# Mutations in a helical minibinder against an XkdX family protein

A glycine, which has no side chain to cover its helix backbone, lay within the site studied on an XkdX family protein from Bacillales. Leucines, tyrosines and several charged residues surrounded it.

Target sequence: MAETLRQRLVRGYAYSIFVDGMRTFSGTNDSYHQEIKQYAAENFTVEQLDNALAKGWITQREYDDTVALRITDPEDPAIIQV

Starting minibinder, 67 residues: SEKLKYYFNYFSKLDNALIKQIKITAKKIHSKAAGHNSEALKELYAKLRALKKEVALVRADLRAMAQ

Structure prediction before any mutation:
């Protein structure tokens, strides 16, 4: 099924903030902030998150919040034991 | 730049989609008002308000990209 409008907005904001540095969290409606962080945690590499912090596109707090969301995925293939 | 063109096109398509949803939601409101369904109307008005707020944000982004 197609992505919802809200999901498309969240994806666009996440890429523009973390990957290309075209937008900031402070310039984005607060109601999207958690969803943007969740999207980035699930879809971007640690290298991309590190780059966004190093470039000053996100704050240390925004980076820490996003990284914290990454460690809760028990289906990560890197920990397959299954 | 190519990145600017990409995001302008991306958010322009979203603006169009949001406007379509606003029109659909407004039509549902008119239908539900005729049927006197007050609970459904409450939800639809809240959705319409949220959609209008999202359009305003997307259009602000598009204006910034056009500069």
């Amino acid at each position: 099924m197609a992505e919802t409008l809200r999901q498309r907005l969240v994806r666009g904001y996440a890429y523009s903030i973390f990957v290309d540095g075209m937008r900031t969290f402070s310039g984005t409606n607060d109601s999207y902030h958690q969803e943007i962080k969740q999207y980035a945690a699930e879809n971007f590499t640690v290298e991309q998150l590190d780059n966004a912090l190093a470039k000053g596109w996100i704050t240390q707090r925004e980076y820490d919040d996003t990284v914290a969301l990454r460690i809760t995925d028990p289906e990560d293939p890197a920990i397959i034991q299954v | 730049s190519e990145k600017l063109k990409y995001y302008f096109n991306y958010f322009s398509k979203l603006d169009n989609a949001l406007i379509k949803q606003i029109k659909i939601t407004a039509k549902k409101i008119h239908s539900k008002a005729a049927g006197h369904n007050s609970e459904a109307l409450k939800e639809l008005y809240a959705k319409l308000r949220a959609l209008k707020k999202e359009v305003a944000l997307v259009r602000a982004d598009l204006r910034a990209m056009a500069q």

Every statement about binding came from a prediction, and the structures were likewise computed rather than measured.

In the starting model, the binder's first helix ran along the target from M22 to L5, placing binder Y10 and F11 against the glycine, target G12. The second helix supplied salt bridges from binder E54 to target R6 and from binder D61 to target R23. Each variant was compared with the parent sequence, meaning the best design up to that point.

## 1. F11D

Once F11D was in the sequence, predicted affinity was lower. Binder F11 had rested on target L9, G12 and Y13, whereas the aspartate variant could not be placed reliably. A short, charged side chain probably suited this hydrophobic patch poorly, and F11 was kept.

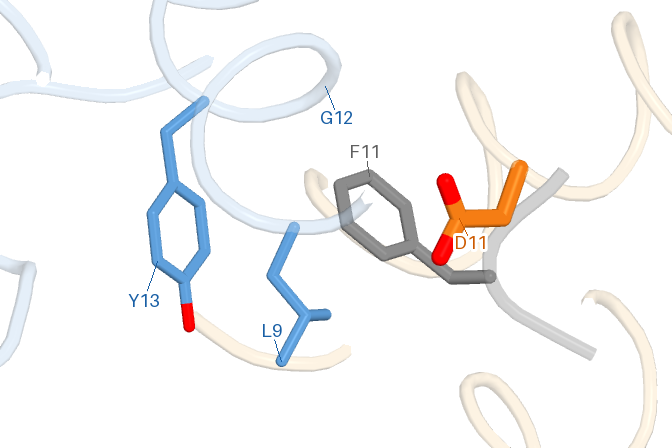
Binder mutation F11D, with the old side chain in gray, the new one in orange and target L9, G12 and Y13 in blue. In every panel, a dashed line is a polar contact in that particular model; the text counts only contacts that most of the models share.

## 2. F11Y

The F11Y variant's modelled binding underperformed the parent sequence. Tyrosine preserved the ring that had covered target L9, G12 and Y13, yet no dependable pose emerged. Taken with the aspartate result, this suggested that the patch disfavored polar groups, even a hydroxyl. F11 again stayed.

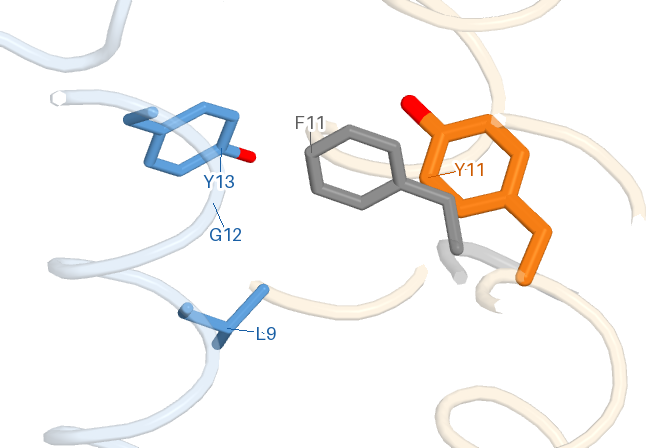
F11Y laid onto the earlier design's pose, with target L9, G12 and Y13.

## 3. Y10T

With Y10T in place, the binder was expected to bind the target less well. Binder Y10 had lain against target R8 and G12 and hydrogen-bonded to the R8 backbone. Threonine was probably too short to reach that backbone, although the variant's placement was uncertain. The mutation was dropped.

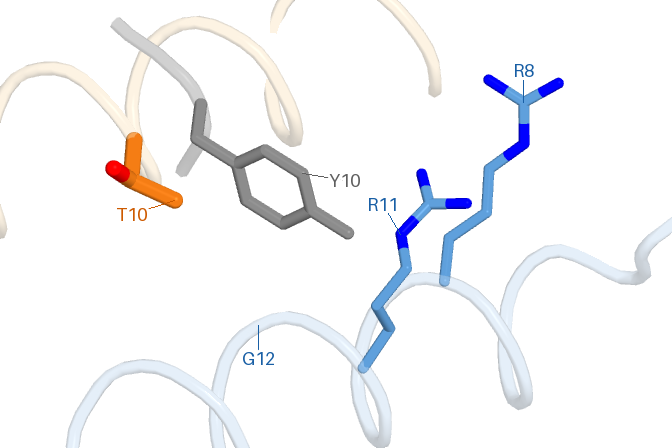
Y10T beside target R8, R11 and G12.

## 4. L18Y

Once L18Y was introduced, computed affinity was higher. Both side chains leaned on target L5, while elsewhere binder K3 gained contact with target M22 and binder A17 lost its packing against target L5. The broader ring may have covered that leucine better, but the contacts did not settle the cause. L18Y was carried forward.

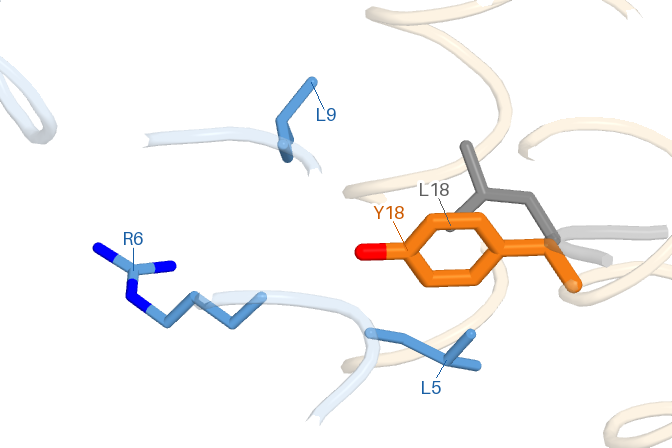
L18Y beside target L5, R6 and L9.

## 5. D61S

The D61S variant's predicted binding fell far below that of the parent sequence. In the parent, binder D61 formed a salt bridge with target R23 and a hydrogen bond with target Y13. Serine gave no trustworthy pose, plausibly because a small neutral group could not replace the carboxylate. D61 was retained.

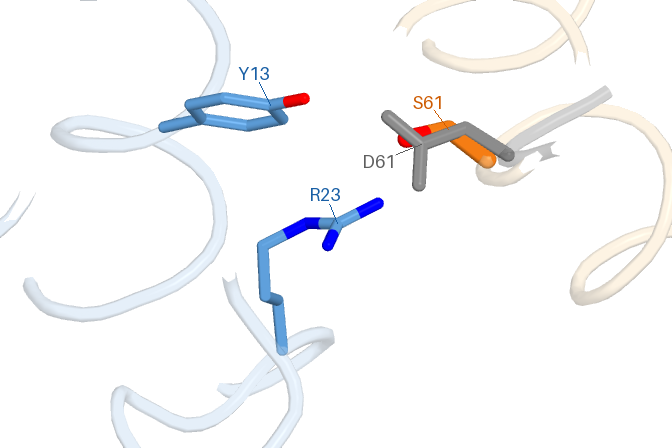
D61S laid onto the earlier design's pose, with target Y13 and R23.

## 6. A17L

With A17L in place, the binder was predicted to bind about as well as before. Alanine had only grazed target L5 and R8. Leucine reached target L5, but binder Y10 lost contact with target R11. The added hydrophobic bulk brought no evident net benefit and was not adopted.

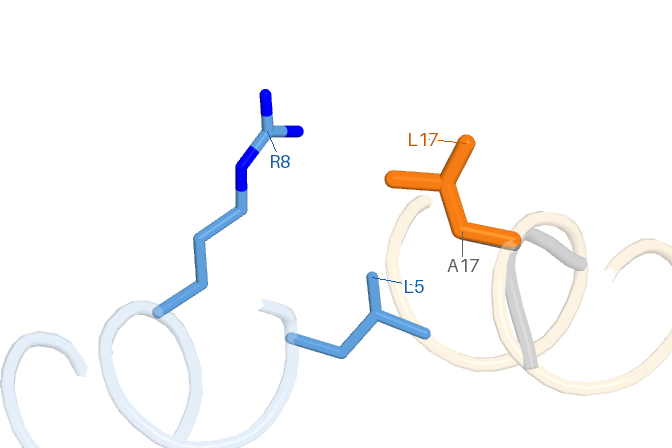
A17L beside target L5 and R8.

## 7. Y10A

Once Y10A was in the sequence, expected affinity was much lower. The mutation removed both the ring that lay across target R8, R11 and G12 and the hydroxyl available to the R8 backbone. No reliable arrangement was found, and the two losses could not be separated. Y10 stayed.

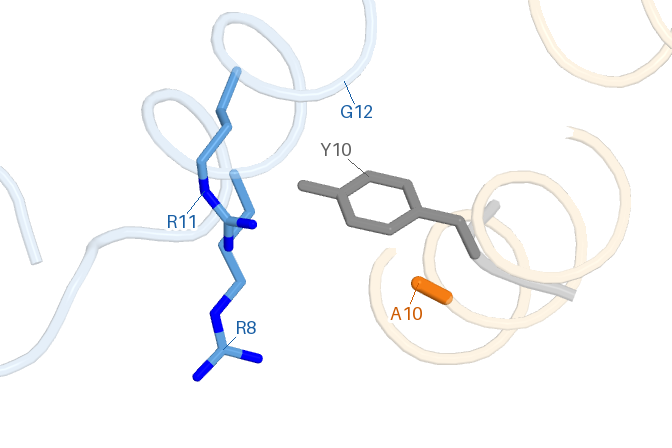
Y10A beside target R8, R11 and G12.

## 8. E54D

The E54D variant's modelled binding far outperformed the parent sequence. In that parent, binder E54 made only a salt bridge to target R6. Aspartate kept the bridge, settled against target L9 and Y32, and hydrogen-bonded to Y32, while binder V58 also met target L9. Shortening the acid by one methylene probably let the second helix sit more snugly without giving up the charge pair. E54D joined L18Y in the parent sequence.

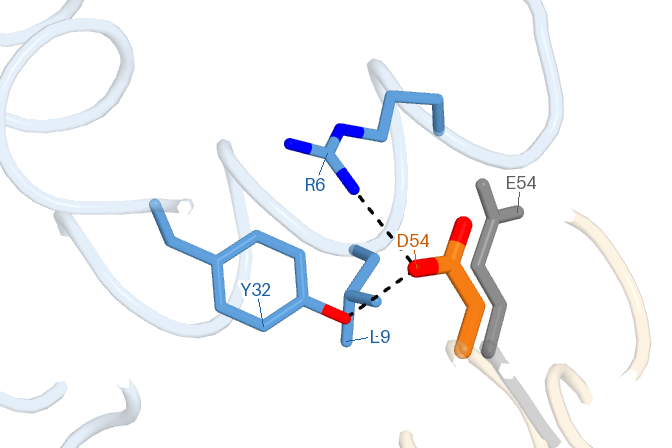
E54D beside target R6, L9 and Y32.

## 9. K53L

With K53L in place, the binder was predicted to bind much more weakly. Lysine had only brushed target N29 and S31, and leucine made no persistent contact. Neighboring binder D54 lost its packing against target Y32, which hinted at an indirect effect but hardly explained so large a drop. K53 was kept.

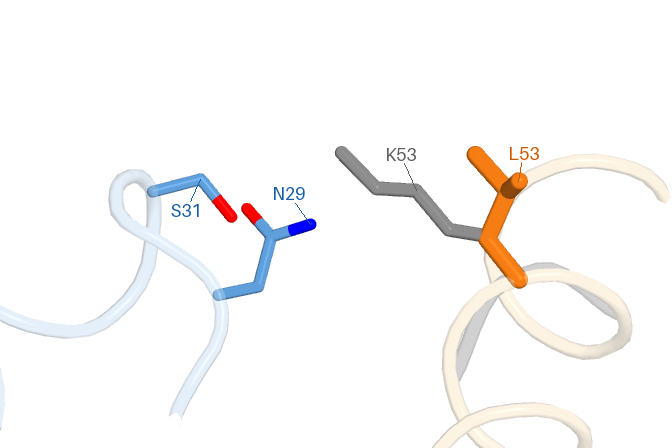
K53L beside target N29 and S31.

## 10. K3Y

Once K3Y was introduced, predicted affinity fell sharply. Tyrosine still touched target D20 and M22, but lysine's salt bridge to D20 was gone. A new hydrogen bond from binder Y10 to target R11 did not compensate. Positive charge therefore seemed more useful here than bulk, and K3 remained.

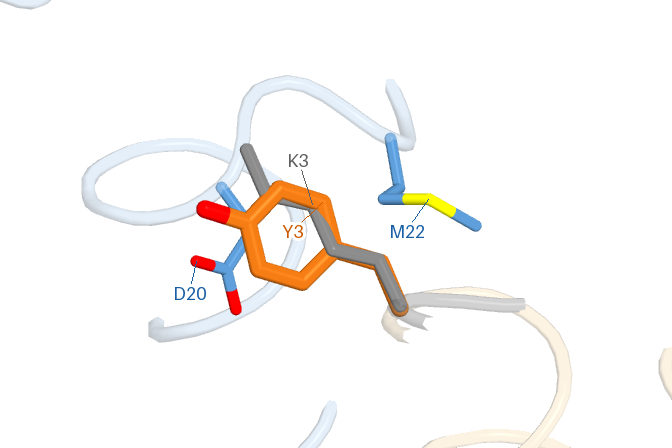
K3Y beside target D20 and M22.

## 11. L14Y

The L14Y variant's computed binding was far poorer than that of the parent sequence. Binder L14 had fitted against target R8 and L9, whereas tyrosine left the pose unresolved. The longer, rigid, partly polar side chain may have crowded this central part of the interface. It was discarded.

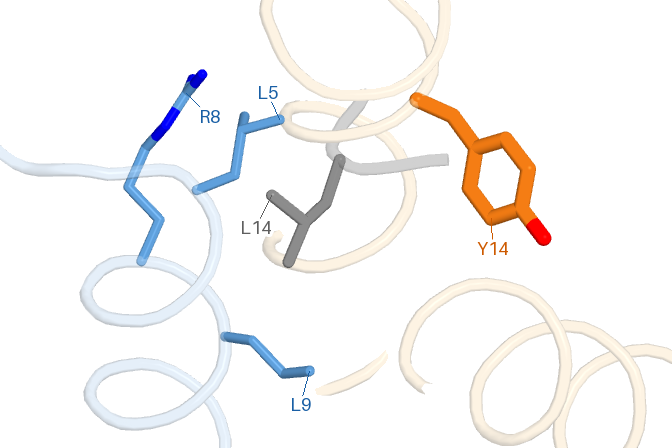
L14Y laid onto the earlier design's pose, with target L5, R8 and L9.

## 12. Y7H

With Y7H in place, the binder was expected to bind far less well. Histidine retained tyrosine's hydrogen bond to target D20 and its packing against target Y15, S16 and M22. It lost the packing against D20 and the hydrogen bonds to the Y15 and S16 backbone, probably for lack of reach.

Farther away, binder D54 lost its salt bridge to target R6, binder V58 left target L9, and binder Y10 traded packing against target R11 for a hydrogen bond. Y7 was retained.

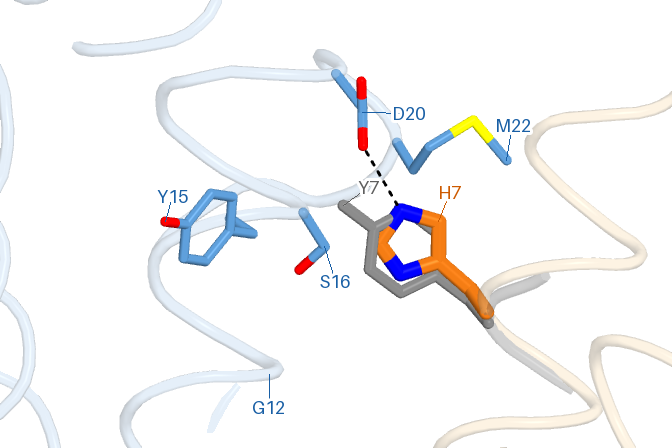
Y7H beside target G12, Y15, S16, D20 and M22.

## 13. Y10Q

Once Y10Q was in the sequence, modelled affinity was much lower. Glutamine could in principle donate a hydrogen bond to the target R8 backbone, as tyrosine had, but it yielded no convincing pose. The flat ring over target R8, R11 and G12 thus appeared to matter too. The parent sequence was unchanged.

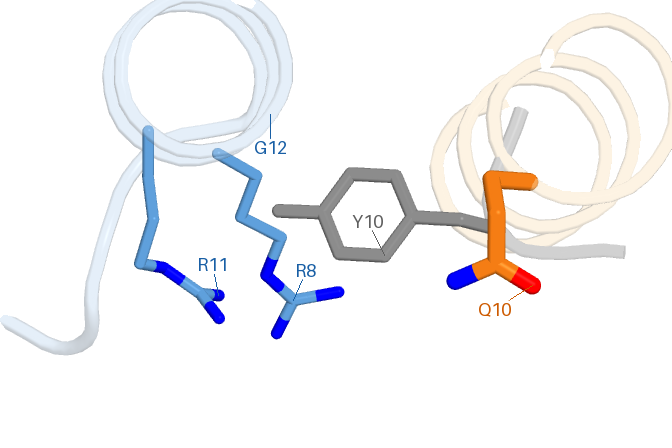
Y10Q beside target R8, R11 and G12.

## 14. L57H

The L57H variant's predicted binding far surpassed that of the parent sequence. Leucine had simply rested against target N29 and Y32, while histidine kept those contacts and hydrogen-bonded to both residues. A polar ring probably matched their amide and hydroxyl groups better than a hydrocarbon did. Binder D61 also gained packing against target Y13, and binder Y10 lost its packing against target R8. L57H was carried forward with L18Y and E54D.

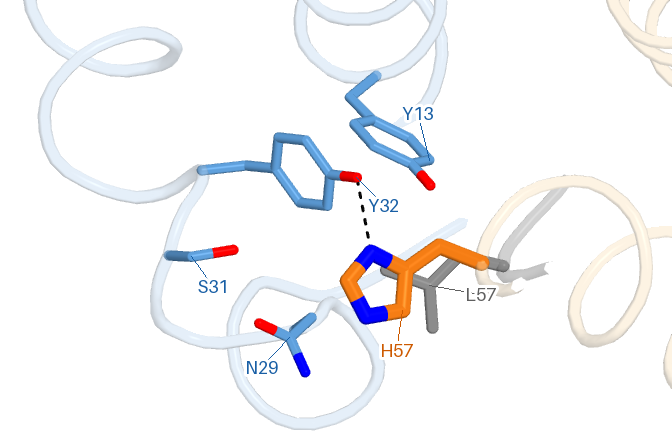
L57H beside target Y13, N29, S31 and Y32.

## 15. L44N

With L44N in place, the binder was predicted to bind much worse. Neither residue contacted the target consistently, yet the interface changed. Binder F11 left target Y13, binder K3 left target M22, and binder L51 met target R6 and Y32. Binder Y7 switched its backbone hydrogen bond from target S16 to Y15.

No direct contact explained the result, though asparagine, a poor helix former, may have unsettled the binder's own fold. L44 stayed.

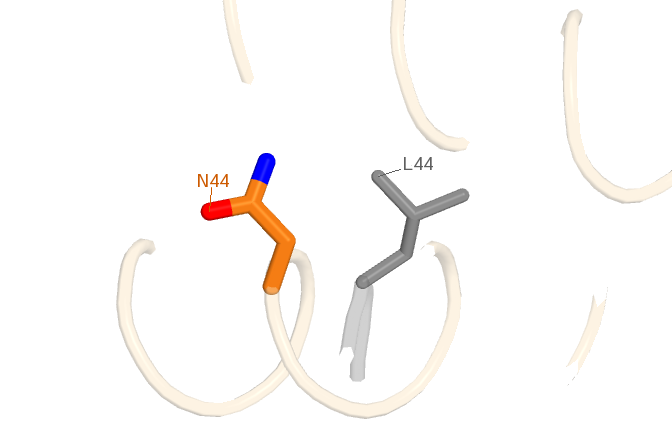
L44N with the old binder laid onto the new pose and no target residue near enough to draw.

## 16. D61W

Once D61W was introduced, computed affinity dropped steeply. Tryptophan leaned on target R23 but lost aspartate's salt bridge to it, along with the hydrogen bond and packing to target Y13. Binder H57 also lost its hydrogen bond to target N29. With both a small and a large neutral replacement disfavored, the carboxylate seemed to be what mattered, and D61 was kept.

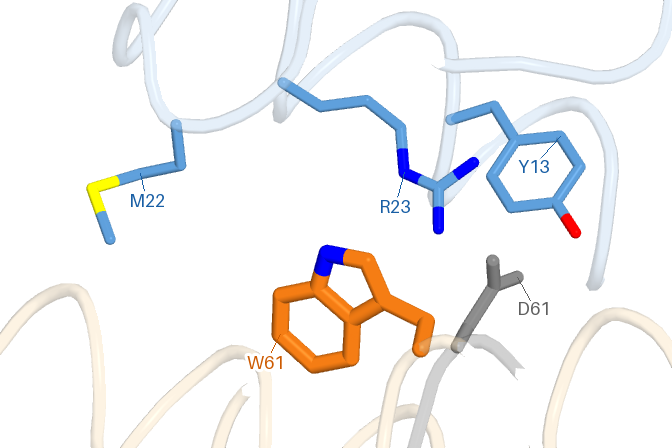
D61W beside target Y13, M22 and R23.

## 17. V58I

The V58I variant's modelled binding paralleled that of the parent sequence. Both branched hydrophobic side chains touched target L9, so the extra carbon was apparently tolerated without adding anything useful. Valine remained.

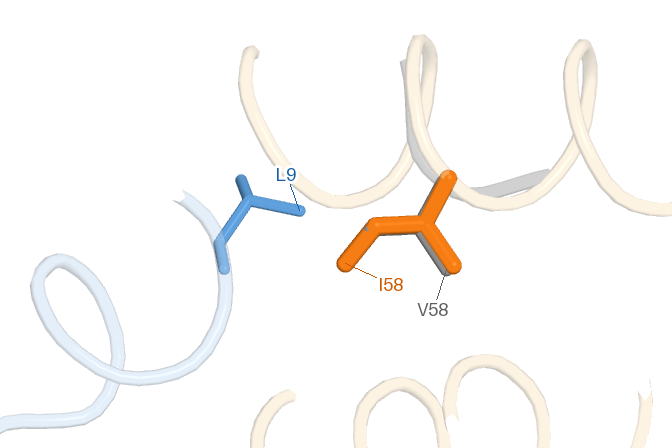
V58I beside target L9.

## 18. D54G

With D54G in place, the binder was expected to bind far more weakly. Glycine gave up the salt bridge to target R6, the packing against target L9 and Y32, and the hydrogen bond to Y32. The binder shifted, and its Y18 lost a hydrogen bond to the target L5 backbone. The aspartate had probably anchored the second helix, which glycine may also have loosened. D54 was retained.

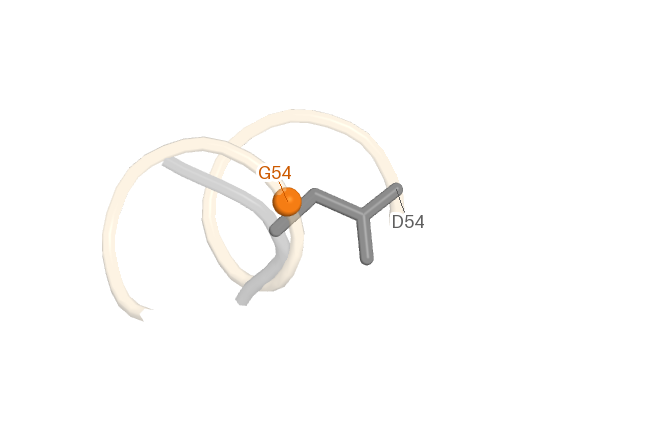
D54G with the old binder laid onto the new pose and no target residue near enough to draw.

## 19. Y10E

Once Y10E was in the sequence, predicted affinity was much lower. Tyrosine had covered target R11 and G12 and bonded to the target R8 backbone, whereas the glutamate variant had no well-defined placement. Any attraction to the nearby arginines apparently could not replace a ring and a hydrogen-bond donor. Y10 stayed.

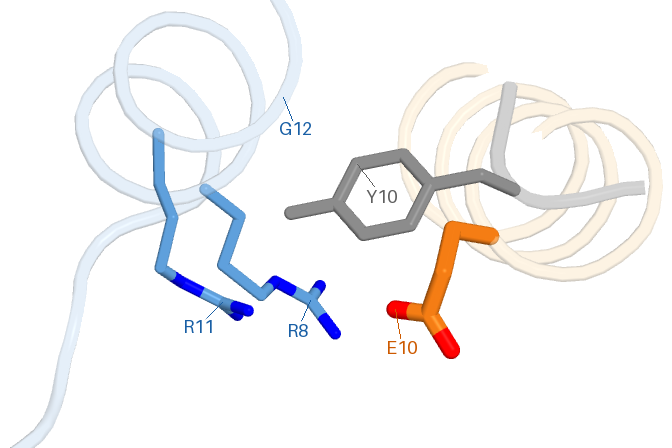
Y10E beside target R8, R11 and G12.

## The final design and what the predictions favored

The best design carried L18Y, E54D and L57H. It had a confidently modelled interface and was predicted to bind far better than the starting minibinder.

Final sequence: SEKLKYYFNYFSKLDNAYIKQIKITAKKIHSKAAGHNSEALKELYAKLRALKKDVAHVRADLRAMAQ

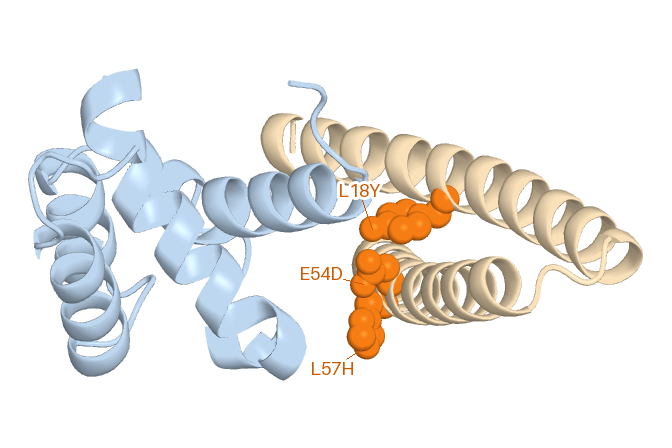
The final complex, with the target in pale blue, the binder in pale orange and side chains that differ from the start as orange spheres.

On the binder's first helix, the predictions favored an aromatic and hydrophobic center. Tyrosines at positions 7 and 10 combined ring packing with hydrogen bonds to the target backbone at S16 and R8, respectively. Phenylalanine at 11 covered target L9, G12 and Y13, and leucine at 14 fitted against target R8 and L9. At either end, the preferred residues were lysine at 3, opposite target D20, and tyrosine at 18, which in the final model lay on target L5 and bonded to the backbone of L5 and R6.

On the second helix, the predictions favored closely matched polar groups: aspartate at 54 for target R6 and Y32, histidine at 57 for target N29 and Y32, and aspartate at 61 for target R23 and Y13. Extra hydrophobic bulk at binder positions 17 and 58 made little difference.

The predictions argued against removing the binder's paired charges, replacing Y7 or Y10 with smaller residues, adding polarity at F11 or enlarging L14 to tyrosine. They also favored keeping binder L44 and K53, where mutations were costly despite little or no contact with the target.